# Minibinder designs against an acyl dehydratase

The target is an acyl dehydratase from a Clostridiaceae bacterium.

Target sequence: MYLEDYVIGKSYELEEVIFTEEEIIRFAKEFDPRPIHVDKEAAKELYFGGIISSGLHTFVKCWSVWVKTFKDAEGMIAGMGIDNLRWHNPVYPGDHLKGTITIKDVKPREGKPNGVVTYHLHVVNQDDKDVMTMTAKALIKRRD

Starting binder sequence: SYYFIPLFKNGKLNFIVLPKEVFKEDPEQSKKDIVEVMKEDGFTDLSVEIFKETFDKLKRENQ

In silico complex, binder last:
């Protein structure tokens, strides 16, 4: 997508993803090896009562659906950061997560062939409980 | 393929993300544009300087 393709207030419903226990443990063993993410027996005795997904895993998996589906990379010069990343509720094995991307802002840069797009990602589970919210910005070029 | 550059924005850890394609078409203009947006968006002066050095290094590796 190029700068002209973004409309402020437009929302995109992302394809649902399922978190399996095997993948939760596999990701966490490499990237976030806390007992609550990797050790089934230890996790039963911890606050959440079982294995939960790393917040890092939840973020990258849910965001990746946007990247794969909507091809924002075609106009992208650079990702300009992530703000206000919040994890609201845990993700358990078998949970189904659905993301919605909303275009919060589109700011053309004066005299430049590009602008800044602001995205909001809102992720809910199968019970419509908030799982994760974040804001991302990207520097996006105009179409020729 | 992307590069993730960890930097500080508004006193918190953040990232600039570079697709490798940025080095193919006018990378010096892209660098200037990114730096201008970083400054407007609350990245520290130190982060801007680290970004510039990192960008130049990556550019050499990709040209």
């Amino acid at each position: 997508m190029y700068l002209e393709d973004y409309v402020i207030g437009k929302s995109y419903e992302l394809e649902e993803v399922i978190f399996t226990e095997e993948e939760i443990i596999r990701f966490a063993k490499e990237f976030d090896p806390r007992p609550i993410h990797v050790d089934k027996e230890a996790a039963k005795e911890l606050y959440f009562g079982g294995i939960i997904s790393s917040g890092l895993h939840t973020f990258v998996k849910c965001w990746s659906v946007w990247v794969k589906t909507f091809k924002d990379a075609e106009g992208m010069i650079a990702g300009m950061g992530i703000d206000n990343l919040r994890w609201h509720n845990p993700v358990y094995p078998g949970d189904h997560l659905k993301g919605t991307i909303t275009i919060k802002d589109v700011k053309p840069r004066e005299g430049k062939p590009n602008g800044v797009v602001t995205y909001h990602l809102h992720v809910v589970n199968q019970d419509d409980k908030d799982v994760m919210t974040m804001t991302a910005k990207a520097l996006i070029k105009r179409r020729d | 393929s992307y590069y993730f550059i960890p930097l500080f924005k508004n006193g918190k850890l953040n990232f600039i993300v570079l697709p490798k394609e940025v080095f193919k078409e006018d990378p010096e203009q892209s660098k200037k544009d990114i730096v201008e947006v970083m400054k407007e968006d609350g990245f520290t002066d130190l982060s801007v300087e680290i970004f510039k050095e990192t960008f130049d290094k990556l550019k050499r590796e990709n040209q």

All structures and binding effects described here are computed, and none has been measured.

## Val17→Met/Leu46→Lys

Q: Does the Val17→Met/Leu46→Lys design hold the target more tightly than the starting binder?

A: The prediction says yes. Binder position 17, on the second strand, keeps its backbone hydrogen bond to target Gly79, and the longer methionine also rests against Gly79 and Met76. Binder Val37 gains contact with target Leu139. Position 46, in the second helix, stays clear of the target, so methionine's reach is the likelier cause, though it is not tested alone. This design becomes the reference, the running best on which further replacements are made.

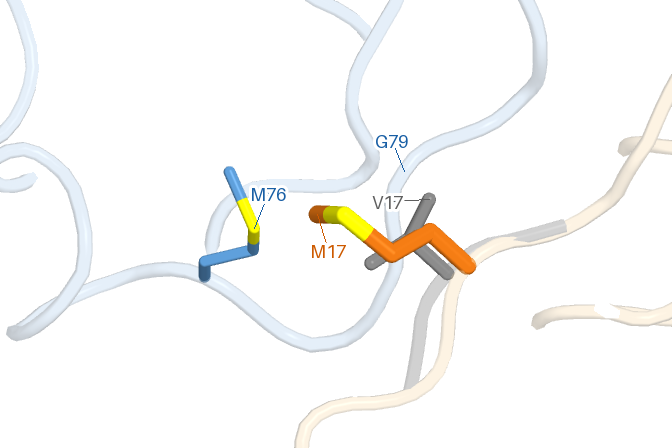
Val17→Met beside target Met76 and Gly79, with the old side chain gray, the new one orange and target residues blue. In every panel, a dashed line is a polar contact in that particular model; only those that persist from model to model count as bonds in the text.

## Ile34→Lys

Q: Gain, loss or no change from Ile34→Lys?

A: A large predicted loss. From the binder's first helix, Ile34 lies against target Ile77, Ala78 and Met80. With lysine, no reliable bound arrangement emerges, probably because a charge is costly to bury in this nonpolar patch. The reference keeps Ile34.

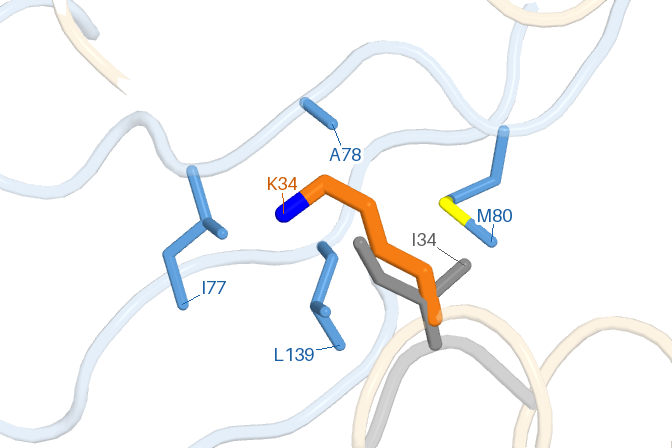
Ile34→Lys with target Ile77, Ala78, Met80 and Leu139.

## Met17→Ile/Glu36→Met

Q: Could Met17→Ile/Glu36→Met give the binder a tighter hold?

A: No, the modelled hold is looser. Isoleucine keeps the backbone bond to target Gly79 but loses methionine's packing against it and Met76. In the first helix, Met36 only grazes target Arg109, where glutamate formed a salt bridge. Binder Phe15 also loses contact with target Ile82. Either replacement could be responsible, and neither is kept.

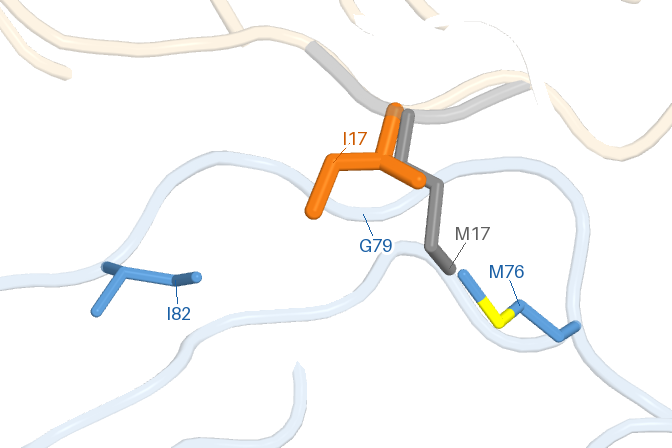
Met17→Ile with target Met76, Gly79 and Ile82.

## Asn14→Asp

Q: Does the Asn14→Asp design grip the target more tightly?

A: Seemingly not; its predicted grip loosens. On the binder's second strand, Asn14 hydrogen-bonds to target Asp83 and the backbone of Ile82. Aspartate keeps the Ile82 bond and touches Gly81, but trades the Asp83 bond for a meeting of negative charges. That repulsion plausibly explains the loss, and Asn14 stays.

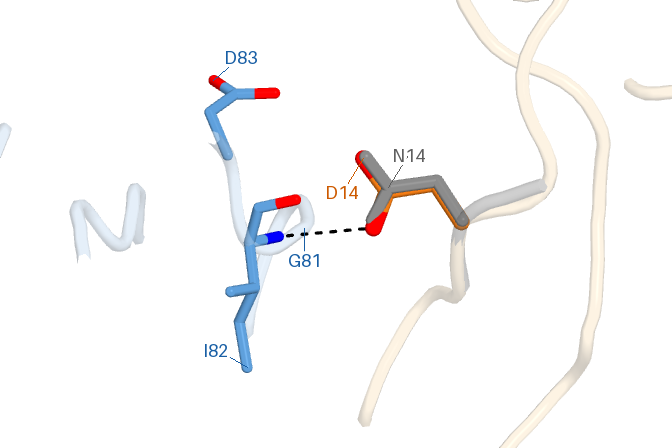
Asn14→Asp with target Gly81, Ile82 and Asp83.

## Phe43→Trp

Q: Gain, loss or no change from Phe43→Trp?

A: A predicted gain. Phe43, in the loop after the binder's first helix, only brushes target Met80. Tryptophan settles against both Met80 and Gly81. Glycine has no side chain, which probably leaves room for the broader ring to cover the target's strand. Trp43 joins the reference.

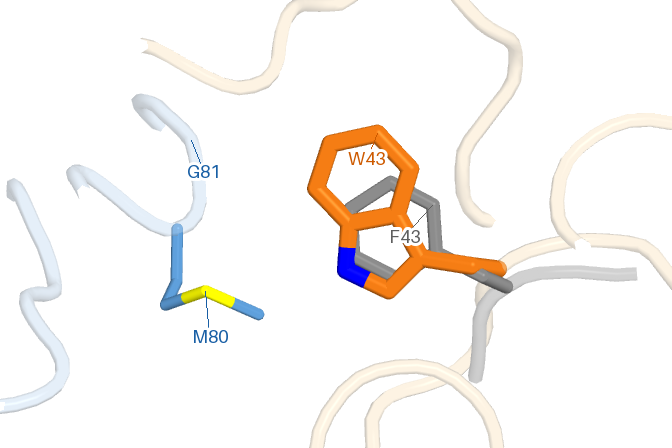
Phe43→Trp with target Met80 and Gly81.

## Phe15→Asn

Q: Could Phe15→Asn tighten the binder's hold?

A: No, a looser hold is expected. This second-strand position keeps its backbone hydrogen bond to target Gly81, but the small, polar asparagine gives up the ring's contact with Ile82. Strand pairing appears to benefit from nonpolar packing alongside it. The reference retains Phe15.

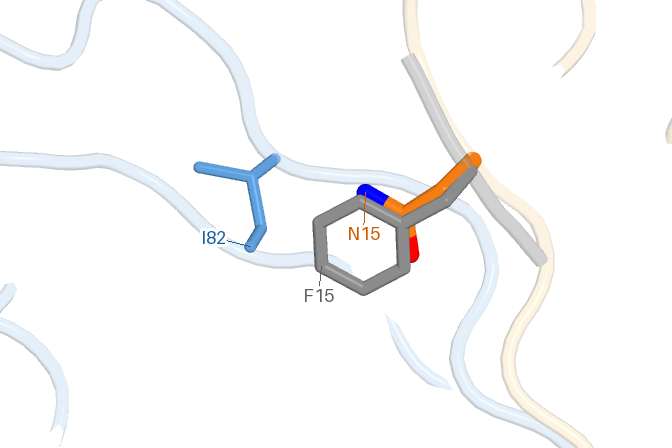
Phe15→Asn with target Ile82.

## Lys9→Leu/Glu25→Trp/Asp33→Asn/Ile34→Val

Q: Does the Lys9→Leu/Glu25→Trp/Asp33→Asn/Ile34→Val design hold on more tightly?

A: Seemingly not; its computed grip loosens greatly. Salt bridges vanish between the binder's first-strand Lys9 and target Asp83, its loop Glu25 and target Lys141, and its helical Asp33 and target Arg109. Asn33 also lacks the hydrogen bond to target Asn114, while the shorter Val34 keeps Met80 but loses Ile77 and Ala78. Binder Asp41 parts from target Lys137 as well.

Trp25 does lie against target Met76 and Lys141, and binder Glu40 pairs with Arg109, apparently without compensating. No single replacement can be blamed, and all are dropped.

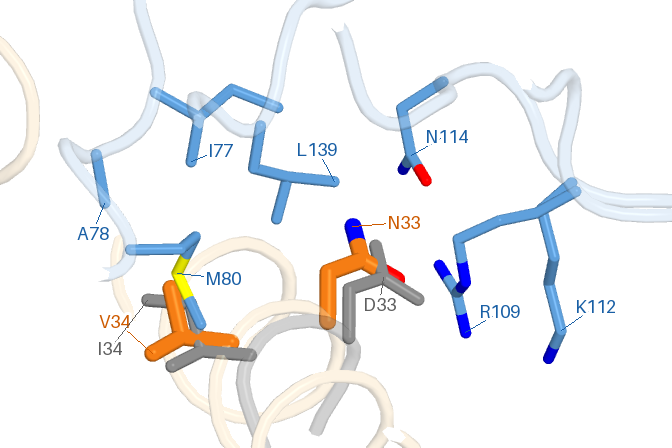
Ile34→Val and Asp33→Asn with target Ile77, Ala78, Met80, Arg109, Lys112, Asn114 and Leu139.

## Met38→Lys

Q: Gain, loss or no change from Met38→Lys?

A: A large predicted loss, with no trustworthy model of the complex. Met38, in the binder's first helix, makes only glancing contact with target Met80, too little to explain the result. Lysine may bring charge into a nonpolar area or unsettle the binder's own core. Met38 remains.

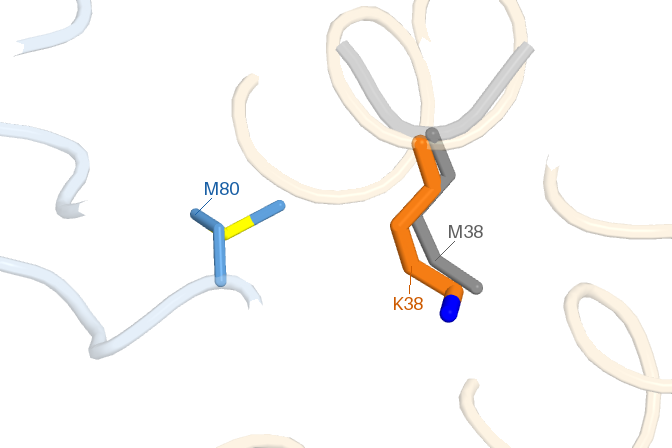
Met38→Lys with target Met80.

## Lys9→Asn/Ile16→Leu/Ile34→Met/Val37→Met

Q: Could Lys9→Asn/Ile16→Leu/Ile34→Met/Val37→Met give a tighter hold?

A: No, the predicted hold is far looser, and the binder's placement becomes uncertain. Binder Ile16, on the second strand, and Ile34 and Val37, on the first helix, all contact target Met80. Their replacements stay nonpolar but differ in shape, which may spoil a close fit. Asn9 also removes the charge that paired with target Asp83. These effects cannot be separated, and the reference stands.

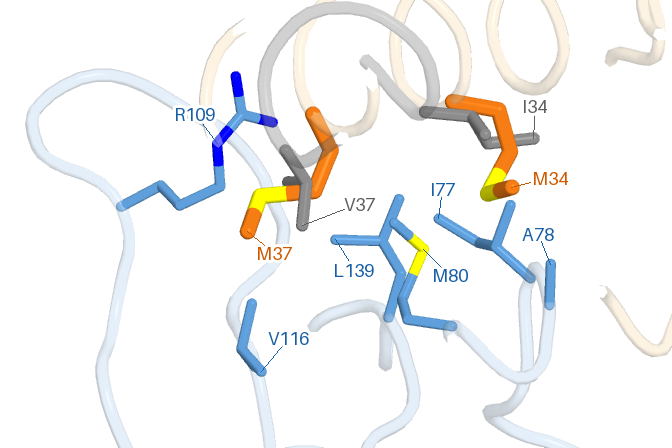
Val37→Met and Ile34→Met with target Ile77, Ala78, Met80, Arg109, Val116 and Leu139.

## Tyr2→Pro

Q: Does the Tyr2→Pro design cling to the target more tightly?

A: By the prediction, yes. Tyr2, near the binder's N-terminus, just skims target Val67 and Ala73, and proline makes no lasting contact. The contacts do not explain the gain, although proline might stiffen this end of the chain. Pro2 enters the reference.

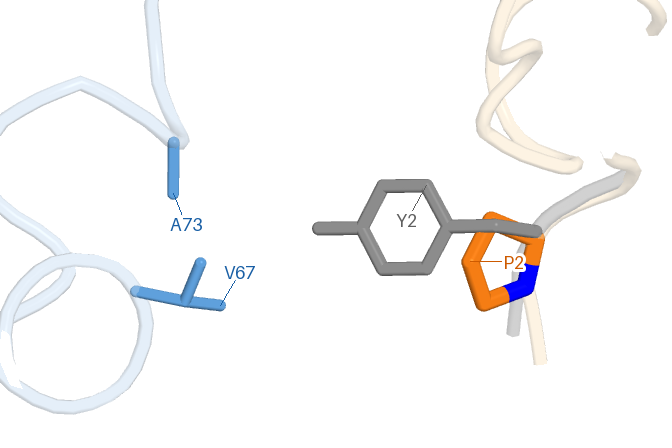
Tyr2→Pro with target Val67 and Ala73.

## Ser30→Asp

Q: Gain, loss or no change from Ser30→Asp?

A: Essentially no predicted change. In the binder's first helix, serine scarcely reaches target Ile77, whereas aspartate rests against it. A charged group is a poor partner for isoleucine, which may be why the added contact brings little. The reference keeps Ser30.

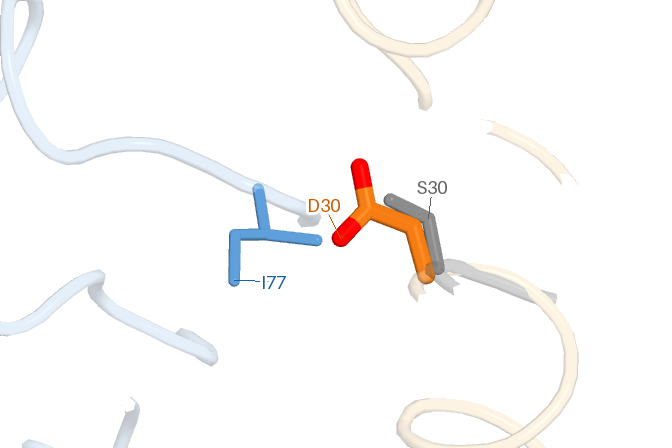
Ser30→Asp with target Ile77.

## Lys9→Met/Ile16→Val/Met38→Glu/Asp41→Tyr

Q: Could Lys9→Met/Ile16→Val/Met38→Glu/Asp41→Tyr strengthen the hold?

A: No, a much looser hold is computed, without a dependable bound structure. The binder gives up the charges with which Lys9 paired with target Asp83 and its loop residue Asp41 with target Lys137. Near target Met80, Val16 is shorter than isoleucine, and Glu38 introduces a charge, as lysine did there earlier. Any of these could contribute, and none is carried forward.

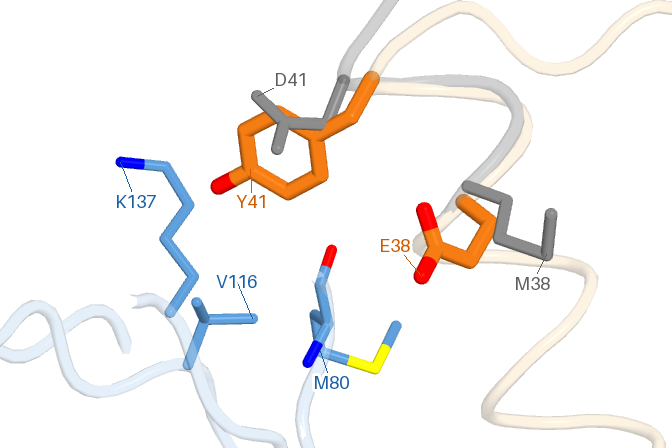
Asp41→Tyr and Met38→Glu with target Met80, Val116 and Lys137.

## Lys9→Glu/Ser30→Gln

Q: Does the Lys9→Glu/Ser30→Gln design hold the target more firmly?

A: Seemingly not; its modelled grip loosens sharply. Reversing the charge at binder position 9 removes the salt bridge to target Asp83, and glutamate finds no stable partner. Gln30 contacts target Ile77 and binder Glu40 pairs with target Arg109, but binder Lys12 now sits near the similarly charged target Arg86. The reversal is the likelier cause, though it is not isolated. The reference is unchanged.

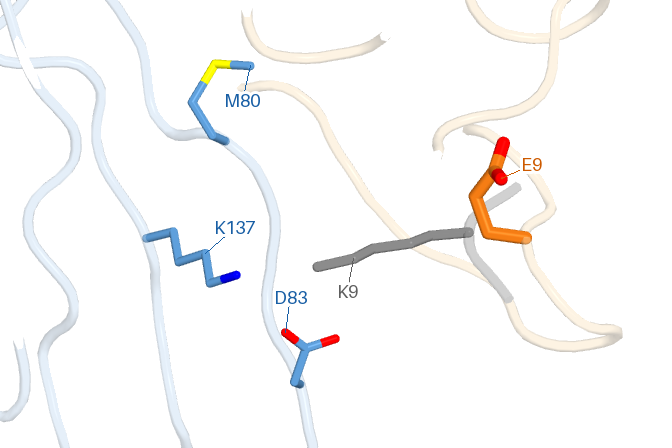
Lys9→Glu with target Met80, Asp83 and Lys137.

## Leu13→Pro/Lys24→Gly/Pro27→Ala/Ser30→Asp

Q: Gain, loss or no change from Leu13→Pro/Lys24→Gly/Pro27→Ala/Ser30→Asp?

A: A predicted gain. Binder positions 13 (second strand), 24 (loop) and 27 (first helix) make no persistent target contact before or after. Asp30 meets target Ile77 and binder Asp33 gains packing against target Arg109, while binder Glu25 loses its salt bridge to target Lys141. Since Ser30→Asp alone made little difference, the others probably contribute, perhaps through backbone shape, but the contacts leave the cause open. All four join the reference.

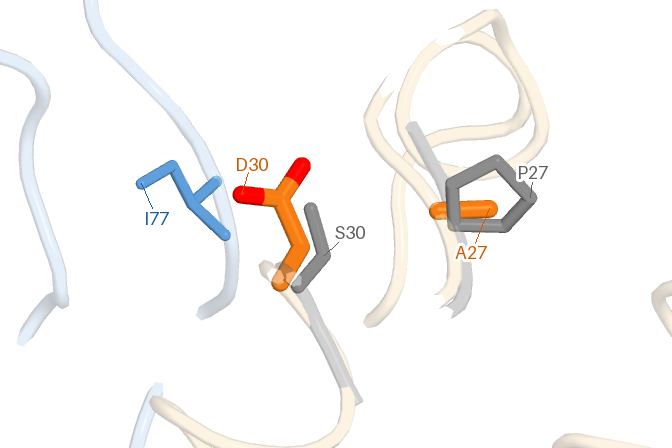
Ser30→Asp and Pro27→Ala with target Ile77.

## Met17→Ile/Asn62→Glu

Q: Could Met17→Ile/Asn62→Glu give the binder a tighter hold?

A: No, the expected hold is looser. Ile17 again preserves the backbone bond while losing packing against target Met76 and Gly79. Binder Pro19 also loses contact with Met76, and binder Asp33 its packing against target Arg109. Position 62, in the second helix, stays off the interface. Both Ile17 designs fare worse, suggesting that methionine's reach matters, and neither replacement is kept.

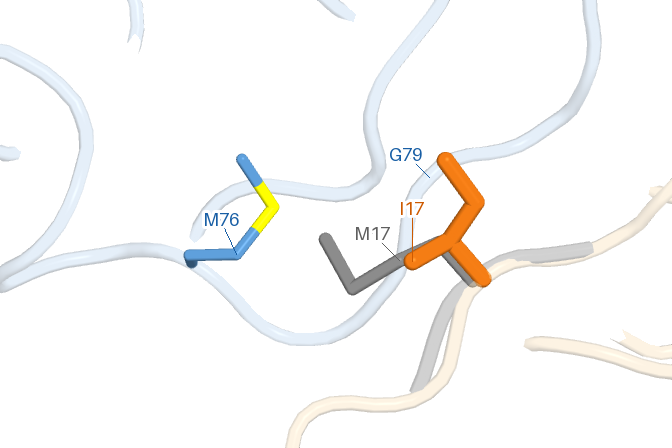
Met17→Ile with target Met76 and Gly79.

## Val22→Leu

Q: Does the Val22→Leu design hold on more tightly?

A: Seemingly not; the predicted grip loosens. Both side chains touch target Ile77 from a binder loop. Elsewhere, binder Asn14 loses packing against target Gly81 and binder Asp33 against target Arg109, although binder Asp41 escapes the like charge of target Asp83. The larger leucine may nudge the whole binder out of position. Val22 stays.

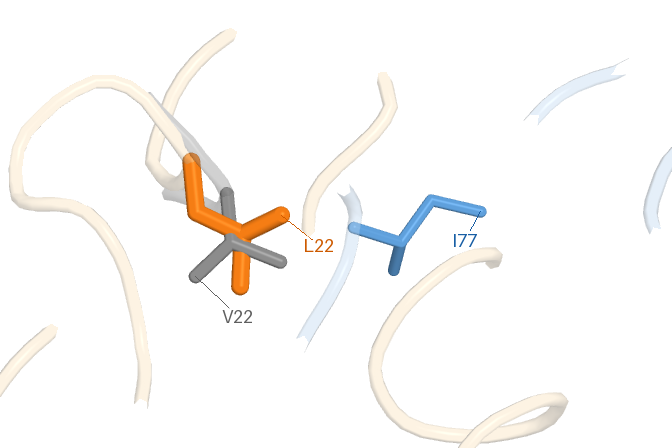
Val22→Leu with target Ile77.

## Ile34→Trp/Trp43→Ile

Q: Gain, loss or no change from Ile34→Trp/Trp43→Ile?

A: A large computed loss, with no convincing placement of the binder. Tryptophan may be too bulky for Ile34's site against target Ile77, Ala78 and Met80. Isoleucine at binder position 43 meanwhile removes the broad ring that covered Met80 and Gly81. Either could be damaging, and the reference keeps both residues.

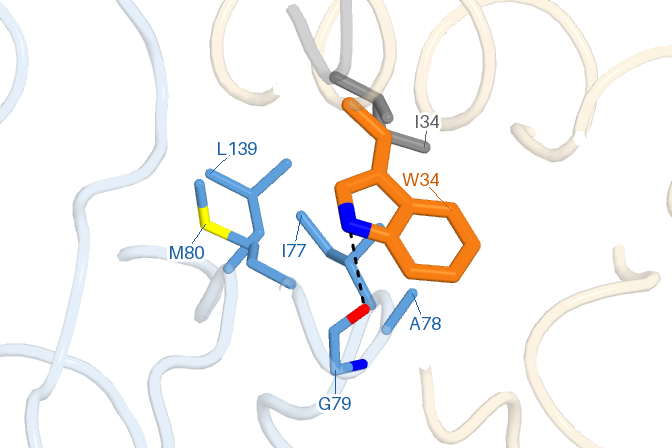
Ile34→Trp with target Ile77, Ala78, Gly79, Met80 and Leu139.

## Asn14→Ala/Val22→Asn/Asp30→Glu/Asp33→Arg

Q: Could Asn14→Ala/Val22→Asn/Asp30→Glu/Asp33→Arg tighten the hold?

A: No, the prediction is a far looser hold and an unresolved binding position. Binder Asp33 paired with target Arg109 and hydrogen-bonded to Asn114, so arginine there would probably be repelled. Ala14 lacks the polar side chain that bonded to the backbone of target Ile82. Beside target Ile77, Asn22 replaces a nonpolar contact and Glu30 adds length. Their individual effects are unknown, and all are discarded.

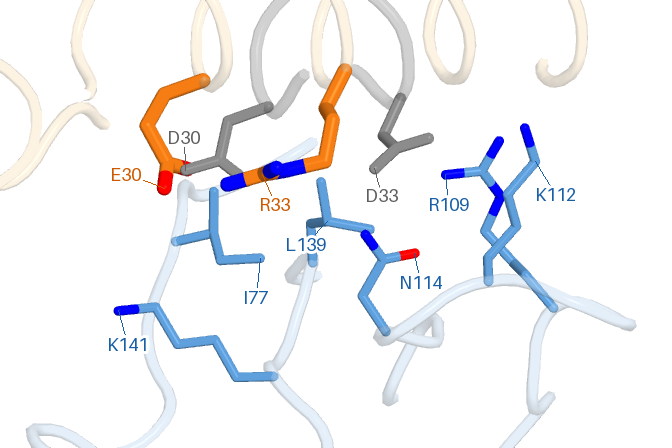
Asp33→Arg and Asp30→Glu with target Ile77, Arg109, Lys112, Asn114, Leu139 and Lys141.

## Val37→Trp

Q: Does the Val37→Trp design grip the target more tightly?

A: Seemingly not; the computed grip weakens greatly. From the binder's first helix, Val37 fits against target Met80, Arg109 and Val116. Tryptophan retains Met80 and Val116 but loses Arg109, and binder Asp33 also stops packing against that arginine. Binder Asp41 is no longer near target Asp83. The large ring probably props the helix away from the surface, and Val37 remains.

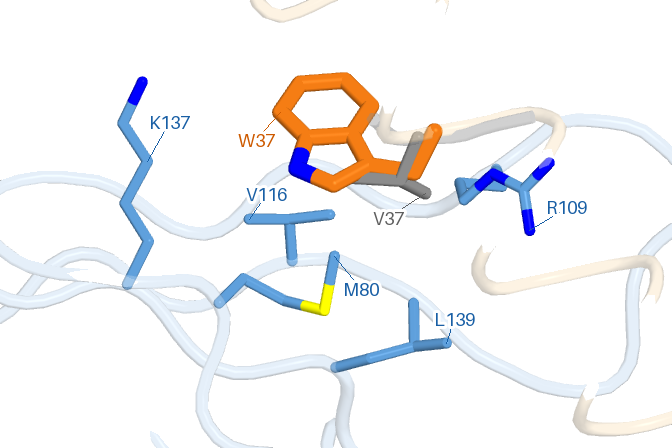
Val37→Trp with target Met80, Arg109, Val116, Lys137 and Leu139.

## The final design and what the target favors

The best design overall is the reference produced by Leu13→Pro/Lys24→Gly/Pro27→Ala/Ser30→Asp, which also carries Tyr2→Pro, Val17→Met, Phe43→Trp and Leu46→Lys. It is predicted to bind far better than the starting binder, with a confidently modelled interface.

Final binder sequence: SPYFIPLFKNGKPNFIMLPKEVFGEDAEQDKKDIVEVMKEDGWTDKSVEIFKETFDKLKRENQ

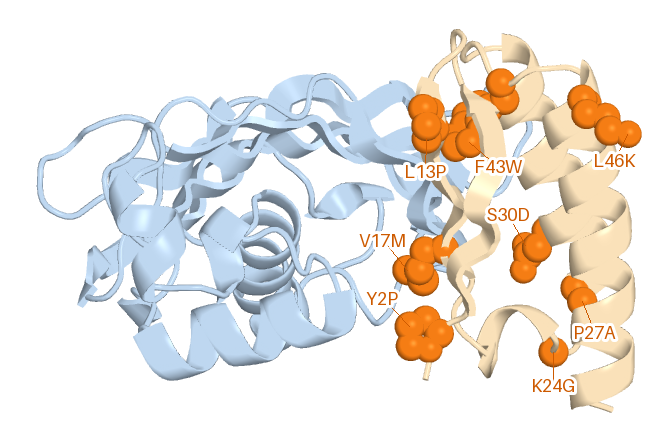
The whole final complex, with the target pale blue, the binder pale orange and side chains that differ from the start as orange spheres.

The predictions favor a binder strand that pairs with target Gly79 and Gly81 and adds nonpolar cover: Phe15 against Ile82, Ile16 against Met80, and the long Met17 against Met76. Binder Pro19 and Val22 cover target Ile77. Compact, branched side chains suit binder positions 34 and 37 beside target Met80, whereas position 43 benefits from tryptophan's broad ring.

Around this centre, the predictions favor complementary charges, though the evidence comes from combined replacements. Binder Lys9 pairs with target Asp83, Asp33 and Glu36 with target Arg109, and Asp41 with target Lys137. Neutral Asn14 suits the binder site beside target Ile82 and Asp83.

The modelled results argue against charge at binder positions 34 and 38, acids facing target Asp83, extra bulk at binder positions 22 and 37, and giving up the side-chain packing at 15 and 17.